# Reading a nanobody interface through its mutants

The target is a DUF3173 domain-containing protein from Lactobacillales.

Target sequence: MRTATYKDLMNLGFPEHTSRDIIREAKKIAVKKFEEARKVDHNAVQLSKSPFDNRRLGIAPAEIVEQLIGIPLSK

Starting nanobody, numbered sequentially along the chain: EVQLVESGGGLVQPGGSLRLSCAASGRLYNVLIMAWYRQAPGKGRELVAGIFSGRKPAYADSVKGRFTISRDNAKNTLYLQMNSLRPEDTAVYYCAANELRDGSSGYSGLEIESYWGQGTLVTVSS

Backbone model:
Amino acid sequence: MRTATYKDLMNLGFPEHTSRDIIREAKKIAVKKFEEARKVDHNAVQLSKSPFDNRRLGIAPAEIVEQLIGIPLSK
Amino acid sequence: EVQLVESGGGLVQPGGSLRLSCAASGRLYNVLIMAWYRQAPGKGRELVAGIFSGRKPAYADSVKGRFTISRDNAKNTLYLQMNSLRPEDTAVYYCAANELRDGSSGYSGLEIESYWGQGTLVTVSS
Repeated sequence: MRTATYKDLMNLGFPEHTSRDIIREAKKIAVKKFEEARKVDHNAVQLSKSPFDNRRLGIAPAEIVEQLIGIPLSK
Repeated sequence: EVQLVESGGGLVQPGGSLRLSCAASGRLYNVLIMAWYRQAPGKGRELVAGIFSGRKPAYADSVKGRFTISRDNAKNTLYLQMNSLRPEDTAVYYCAANELRDGSSGYSGLEIESYWGQGTLVTVSS
């Protein structure tokens, strides 16, 4: 899975603060998508958190970032 | 079905001003981003200015202090006031909106839908 950081957004002209906010929003969406997939596959309660729910990681799925901004990232 | 329609482009001299409008037909419910992008010939599309839900407007460094983005929620319209225009601002300007949709509308899963206008040409030249 391709990932993105705030630097990828700055390459498209986004200011740093906004780039970081977009990454944060994309991580929230990734967590919601993970939780929806868990409900569809099984109702097991032992499923781990999404890997994108870790606030120490400054990464988000590139496809979600691209969907948020409507244009492809540079790579 | 939502459609975005830009207007207000044209030819203007350096130092001049233009106001772009982007009207949305149809209803947008959970809008994450509304923004203006621009694309000069031979270049990729870049951010000009954007409004994130619940946050202050963001501007590309090249337009900060000269351009002002605003939204009229009652008219469902996005504006870009462009002052002190320069030849390097010459581009096709696109309005975009990104909506988060969930399964409450009968679709399974969480989706982001992107809507784009047709573009409006801004030419800054003597």

Every structure and every effect on binding described here comes from computation, not from experiment.

## 1. S114N

What happens when serine 114, in the binder's CDR3, becomes asparagine?

Prediction: S114N is predicted to boost binding greatly. Both residues hydrogen-bond to the backbone of target Q67, so the contacts alone do not explain the gain. The longer amide may reach that backbone with better geometry. This mutant becomes the incumbent, the design to build on and compare against.

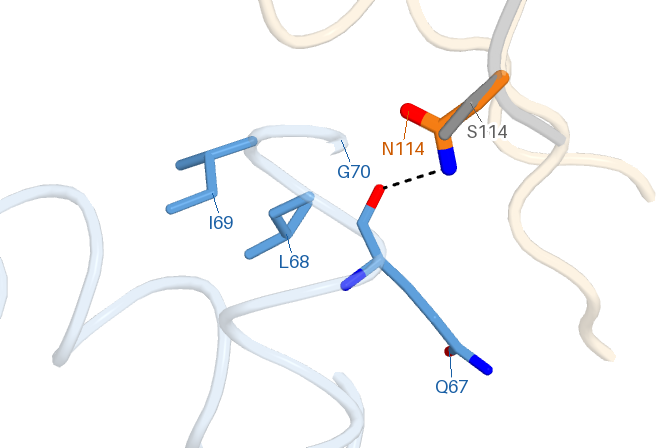
S114N beside target Q67, L68, I69 and G70, with the old side chain gray, the new one orange and target residues blue. Each close-up shows one of several predicted models, with close polar atoms joined by dashes; the description keeps to bonds found in a majority of the models.

## 2. I33L/R55G/A58I

How does I33L in CDR1 fare together with R55G/A58I in CDR2?

Prediction: The mutant comes out far behind and is dropped. In the incumbent, binder I33 rests against target I22 and L68, R55 forms a salt bridge with target D21, and A58 meets target P15 and T18. The mutant cannot be placed reliably on the target, and no single substitution can be blamed.

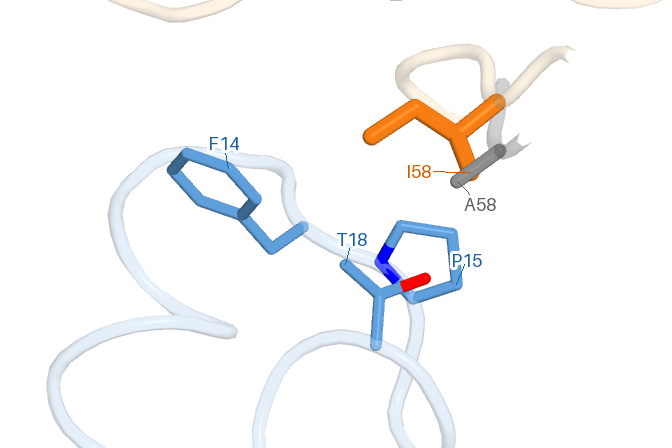
A58I with target F14, P15 and T18.

## 3. N98R/Y107R/L110I

What if CDR3 receives two arginines and an isoleucine?

Prediction: The trio is predicted to diminish binding, so the incumbent stays. Binder R98 keeps the asparagine's hydrogen bond to the target L68 backbone and also reaches that of Q67, while I110 extends the leucine's packing from target K32 to K33 and E36. However, R107 gives up the tyrosine's contact with target V40, and binder framework residues Y37 and L47 lose contacts along the target's L12–F14 loop. New contacts do not guarantee a better design.

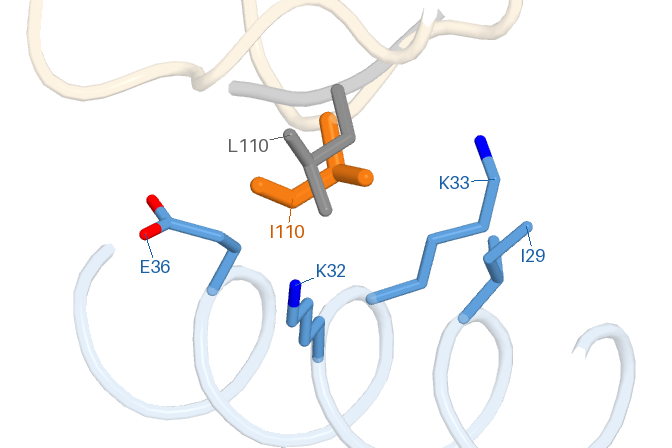
L110I with target I29, K32, K33 and E36.

## 4. L32E/R55T/N114S

What follows from glutamate at binder position 32, threonine at 55 and serine at 114?

Prediction: These substitutions are predicted to destabilize the complex severely, and none is kept. They put a charge where CDR1's L32 grazes target E25, I29 and L68, remove the arginine paired with target D21, and undo S114N. Any of these could contribute, but the modelled arrangement is too uncertain to say.

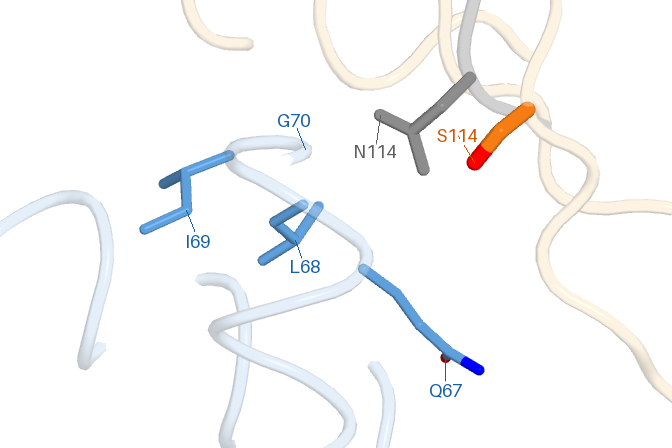
N114S with target residues Q67 through G70.

## 5. A58G

Does it matter if binder A58 becomes glycine?

Prediction: A58G comes out behind and is set aside. The alanine methyl sits against target P15 and T18, which glycine only brushes. Binder Y37, R45 and L47 also lose contacts with target F14, I71 and L12, respectively. Less nonpolar contact, and perhaps a more flexible backbone, could account for the decline.

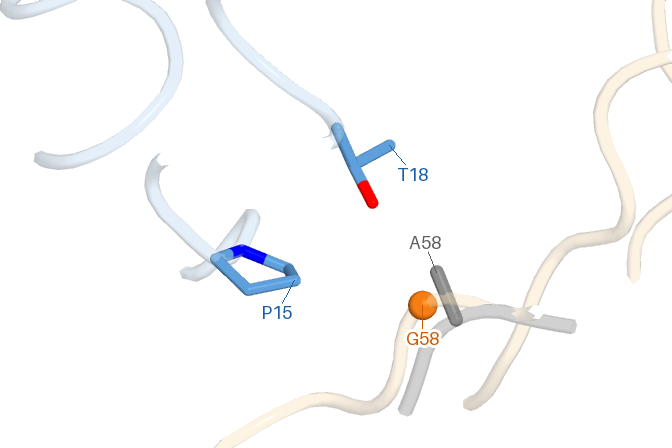
A58G with target P15 and T18.

## 6. R55S

How does serine compare with arginine at binder position 55?

Prediction: R55S is predicted to diminish binding sharply, and arginine stays. The salt bridge with target D21 gives way to a hydrogen bond, and binder L47 loses its hold on target L12 and G13. In this incumbent, a neutral hydroxyl seems a poor replacement for a positive charge beside the aspartate, although the framework losses may contribute.

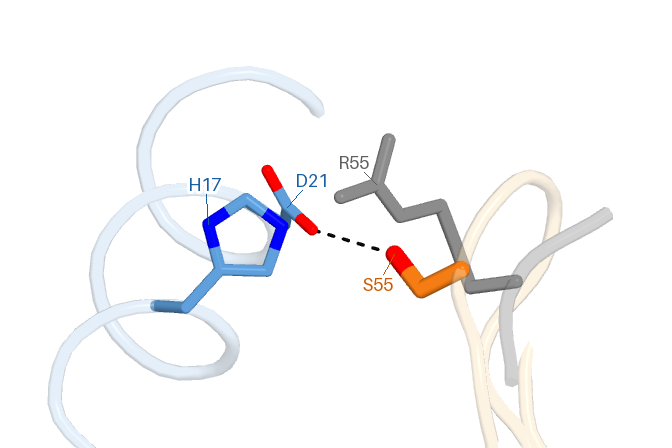
R55S with target H17 and D21.

## 7. N98M

What comes of exchanging CDR3's polar N98 for methionine?

Prediction: Binding is predicted to remain about the same, so the incumbent holds. The hydrogen bond to the target L68 backbone is replaced by nonpolar contact with target L68 and I69, while binder Y37 and L47 lose contacts with the target's L12–F14 loop. Gains and losses may roughly cancel.

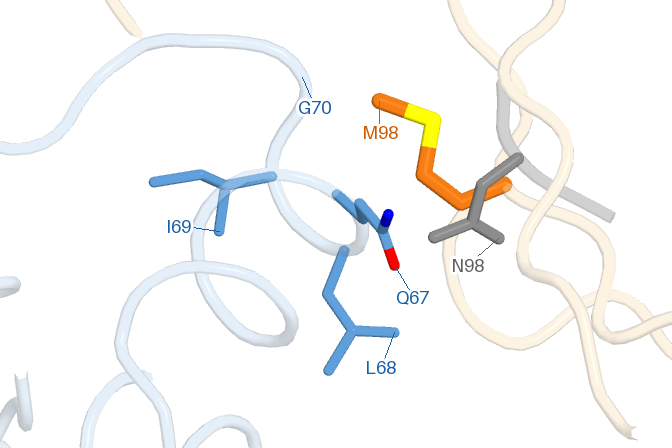
N98M with target Q67, L68, I69 and G70.

## 8. R55G/Y107R/L110I

Where does R55G in CDR2 lead when joined by Y107R/L110I in CDR3?

Prediction: The combination falls behind the incumbent and is not retained. Binder G55 cannot form the salt bridge with target D21, and R107 leaves target V40. Binder I110 keeps the contacts with target K32 and K33 and adds E36, but framework residues R45 and L47 lose contacts. The missing charge pair is a plausible cause, though it is not isolated here.

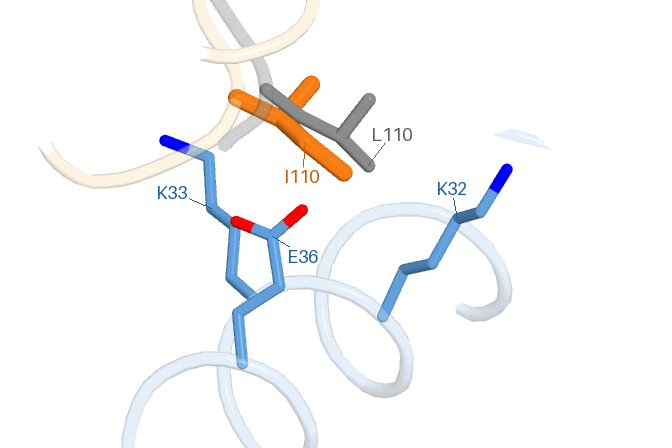
L110I with target K32, K33 and E36.

## 9. A58F

What does an aromatic ring do in place of binder A58?

Prediction: A58F is predicted to stabilize the complex, and it joins S114N in the incumbent. Phenylalanine preserves the contacts with target P15 and T18 and also reaches target F14. Aromatic rings pair well with proline and with each other, which probably outweighs the contacts lost by binder Y37, R45 and L47. Those same losses accompany A58G, so the opposite outcomes point to the side chain at 58.

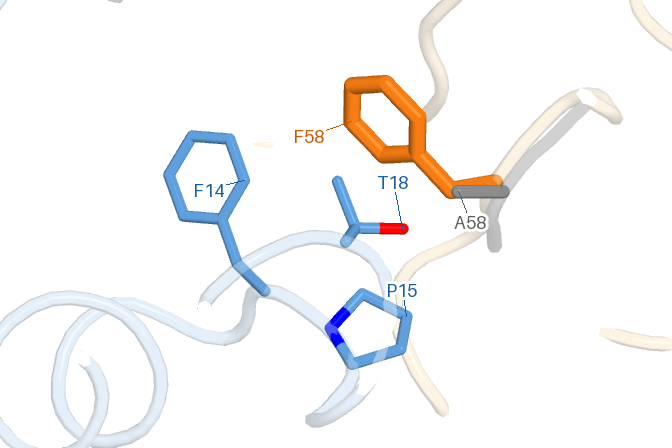
A58F with target F14, P15 and T18.

## 10. G109P

How does the binder respond when flexible G109 in CDR3 becomes proline?

Prediction: G109P comes out about level and is not adopted. Either residue only skims target E36. Elsewhere, binder L32 gains contact with target E25, and binder K56 takes over from R55 in the salt bridge with target D21. That handover suggests the aspartate can accept either positive neighbor.

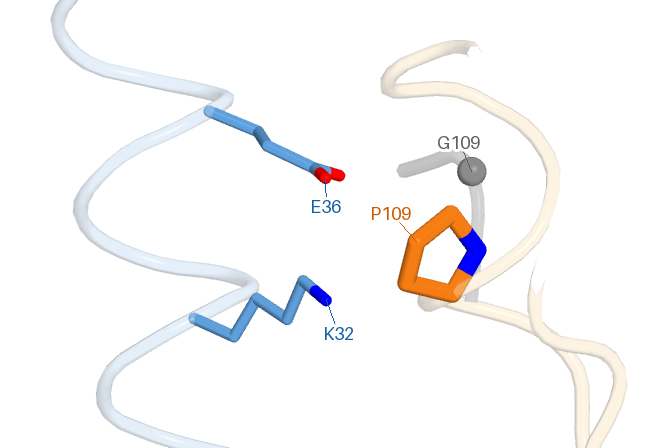
G109P near target K32 and E36, with the old binder laid onto the new pose.

## 11. F58N

What if binder position 58 carries an amide instead of a ring?

Prediction: F58N is predicted to destabilize the complex greatly, so phenylalanine remains. Asparagine touches target T18 and hydrogen-bonds to it, but abandons target F14 and P15. Binder F52 also trades contact with target E25 for T18. A hydrogen bond that must compete with water apparently cannot repay the lost nonpolar packing.

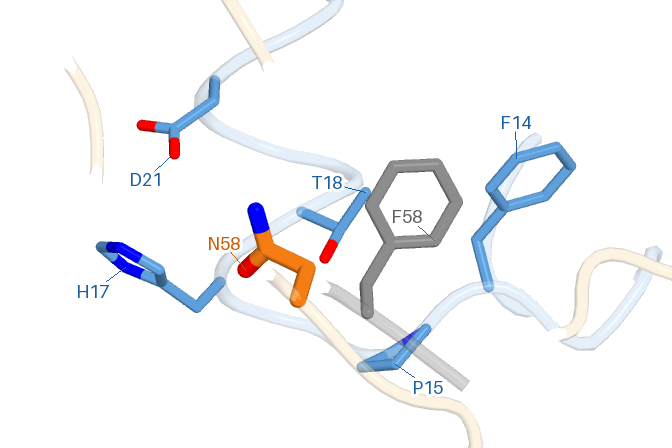
F58N with target F14, P15, H17, T18 and D21.

## 12. L32H/F58Y/N98L

How does a substitution in each CDR play out, with histidine at 32, tyrosine at 58 and leucine at 98?

Prediction: The mutant lands far behind and is discarded. In the incumbent, binder L32 and N98 both engage target L68, and F58 covers target F14, P15 and T18. Added polarity at 32 or 58 might disturb nonpolar contacts, but without a trustworthy model of the mutant complex this remains a guess.

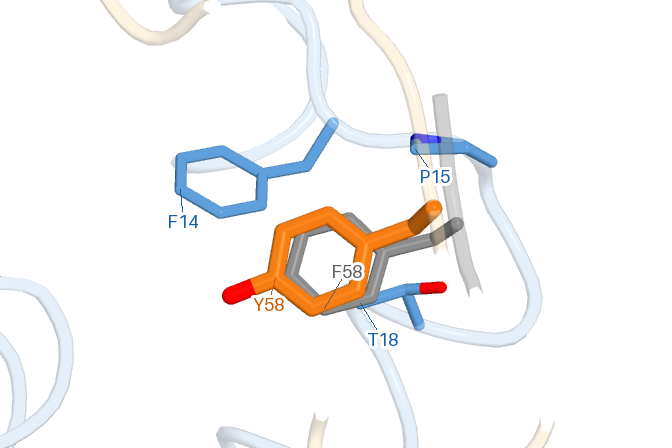
F58Y with target F14, P15 and T18.

## 13. L32F/R55G/G109Q

What results from phenylalanine at binder position 32, glycine at 55 and glutamine at 109?

Prediction: Together they are predicted to diminish binding, leaving the incumbent in place. Binder F32 reaches beyond target L68 to I22 and E25, and framework contacts with the target's L12–F14 loop return. Meanwhile, G55 loses target D21 and Q109 has no steady partner. Binder I33 loses target L68, and binder F52 loses target D21 and E25. The new ring may partly displace its neighbors, but its effect cannot be separated from the others.

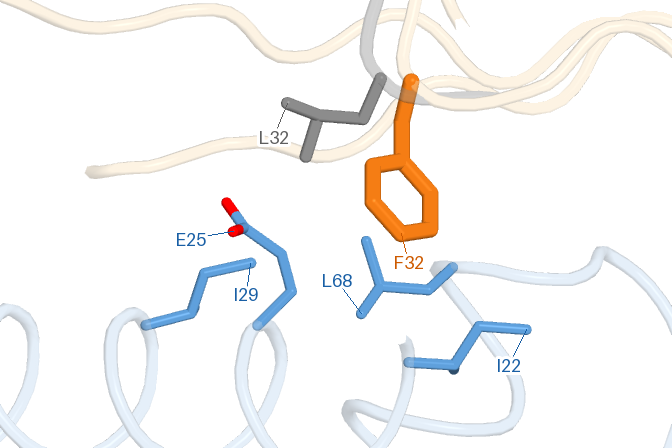
L32F with target I22, E25, I29 and L68.

## 14. R55G/Y107R/L110I

How do the substitutions of mutant 8 behave now that the binder carries F58?

Prediction: Predicted binding is essentially unchanged, and the incumbent is retained. Binder G55 again forfeits the salt bridge with target D21, and I110 again adds target E36. Position 107 only grazes target V40 with either side chain. The same set is unfavorable alongside A58, so F58 may make the interface less dependent on binder R55 or Y107. The cost of a substitution can depend on its background.

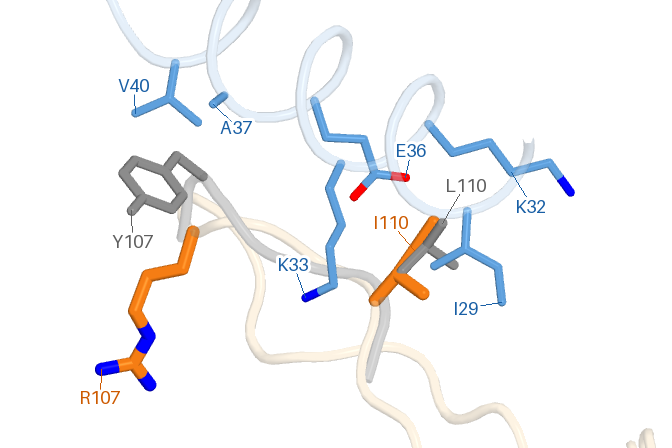
L110I and Y107R with target I29, K32, K33, E36, A37 and V40.

## 15. S53L/N98M/Y107R

What does S53L in CDR2 bring in company with N98M/Y107R in CDR3?

Prediction: The mutant comes out ahead, and all three substitutions enter the incumbent. Binder L53 lightly touches target E25, where serine has no steady contact. M98 exchanges the asparagine's hydrogen bond for packing against target L68 and I69, and R107 loses a faint contact with target V40. Binder K56 replaces R55 opposite target D21. Extra nonpolar contact may help, but N98M alone is neutral in an earlier background, so the credit belongs to the set.

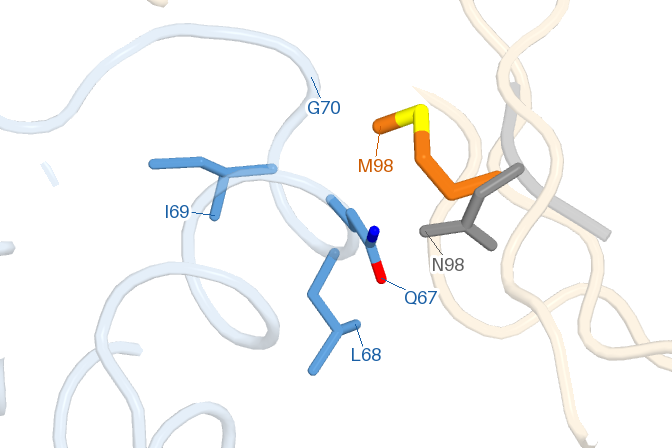
N98M with target residues Q67 through G70.

## 16. F58N/G109S/N114S

What happens with asparagine at binder position 58 and serines at 109 and 114?

Prediction: This set is predicted to diminish binding drastically and is rejected. Binder N58 only brushes target G13, F14 and P15, in place of the ring's firm packing. S114 loses the hydrogen bond to target Q67, while S109, like glycine, hardly meets target E36. The binder shifts on the target, and its F52 moves from target D21 and E25 to F14 and I69. The result agrees with the single substitutions at 58 and 114.

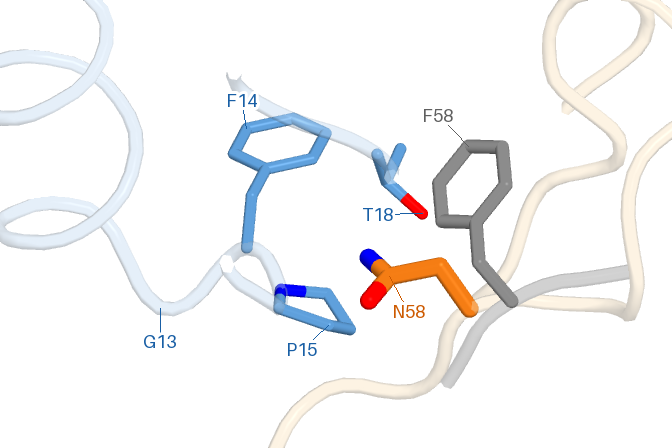
F58N with target G13, F14, P15 and T18.

## 17. I112P

What is the effect of proline in place of CDR3's I112?

Prediction: I112P is predicted to destabilize the complex, so isoleucine stays. Proline still meets target Q67 and L68 but no longer reaches target I29. Isoleucine probably serves by spanning these two target helices, and proline may also strain the binder's loop.

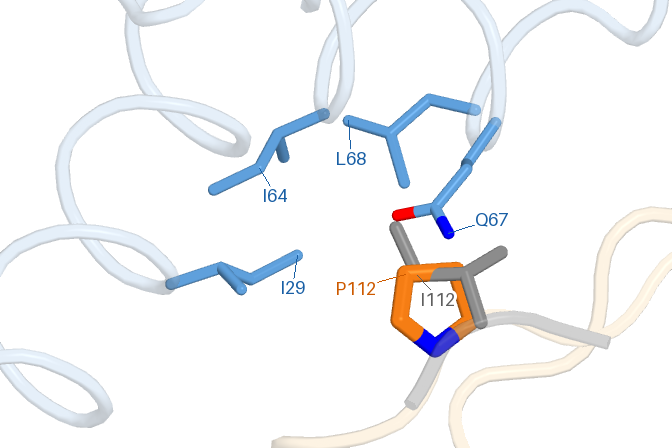
I112P with target I29, I64, Q67 and L68.

## What the target wants

The best design carries S53L/A58F/N98M/Y107R/S114N. It comes out far ahead of the starting nanobody in the prediction, with a confidently modelled interface.

Final sequence: EVQLVESGGGLVQPGGSLRLSCAASGRLYNVLIMAWYRQAPGKGRELVAGIFLGRKPFYADSVKGRFTISRDNAKNTLYLQMNSLRPEDTAVYYCAAMELRDGSSGRSGLEIENYWGQGTLVTVSS

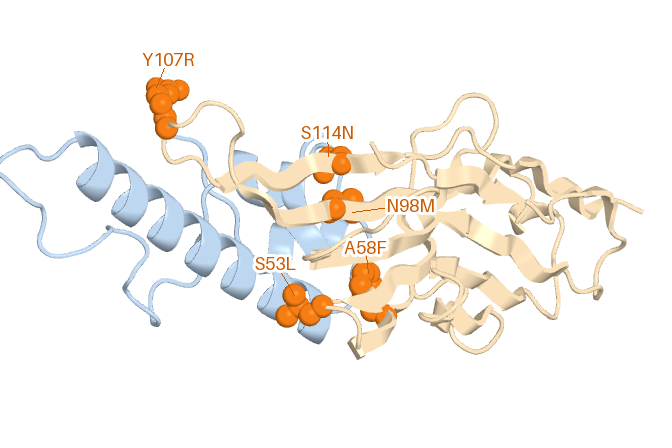
The whole final complex, with the target pale blue, the binder pale orange and side chains that differ from the start as orange spheres.

The predictions most clearly favor phenylalanine at binder position 58, covering target F14, P15 and T18, and asparagine at 114, hydrogen-bonded to the target Q67 backbone. At 112 they favor a hydrophobic side chain that spans target I29 and L68. A positive residue facing target D21, supplied by binder R55 or K56, also appears useful, although one mutant carrying F58 holds level without it.

Around these positions, the modelled interface is largely nonpolar. Binder L32, I33, F52 and M98 cover the target surface formed by I22, L68 and I69, and binder L110 lies against target K32 and K33. Framework Y37 and W116 meet target I71, while framework L47 meets target F14. Methionine at binder position 98 is favored only in company with L53 and R107.

The predictions argue against glycine or asparagine at binder position 58, serine at 114, proline at 112 and, at least alongside A58, serine at 55. Polar residues at 32 and isoleucine or tyrosine at 58 deserve caution, though they appear only in combinations.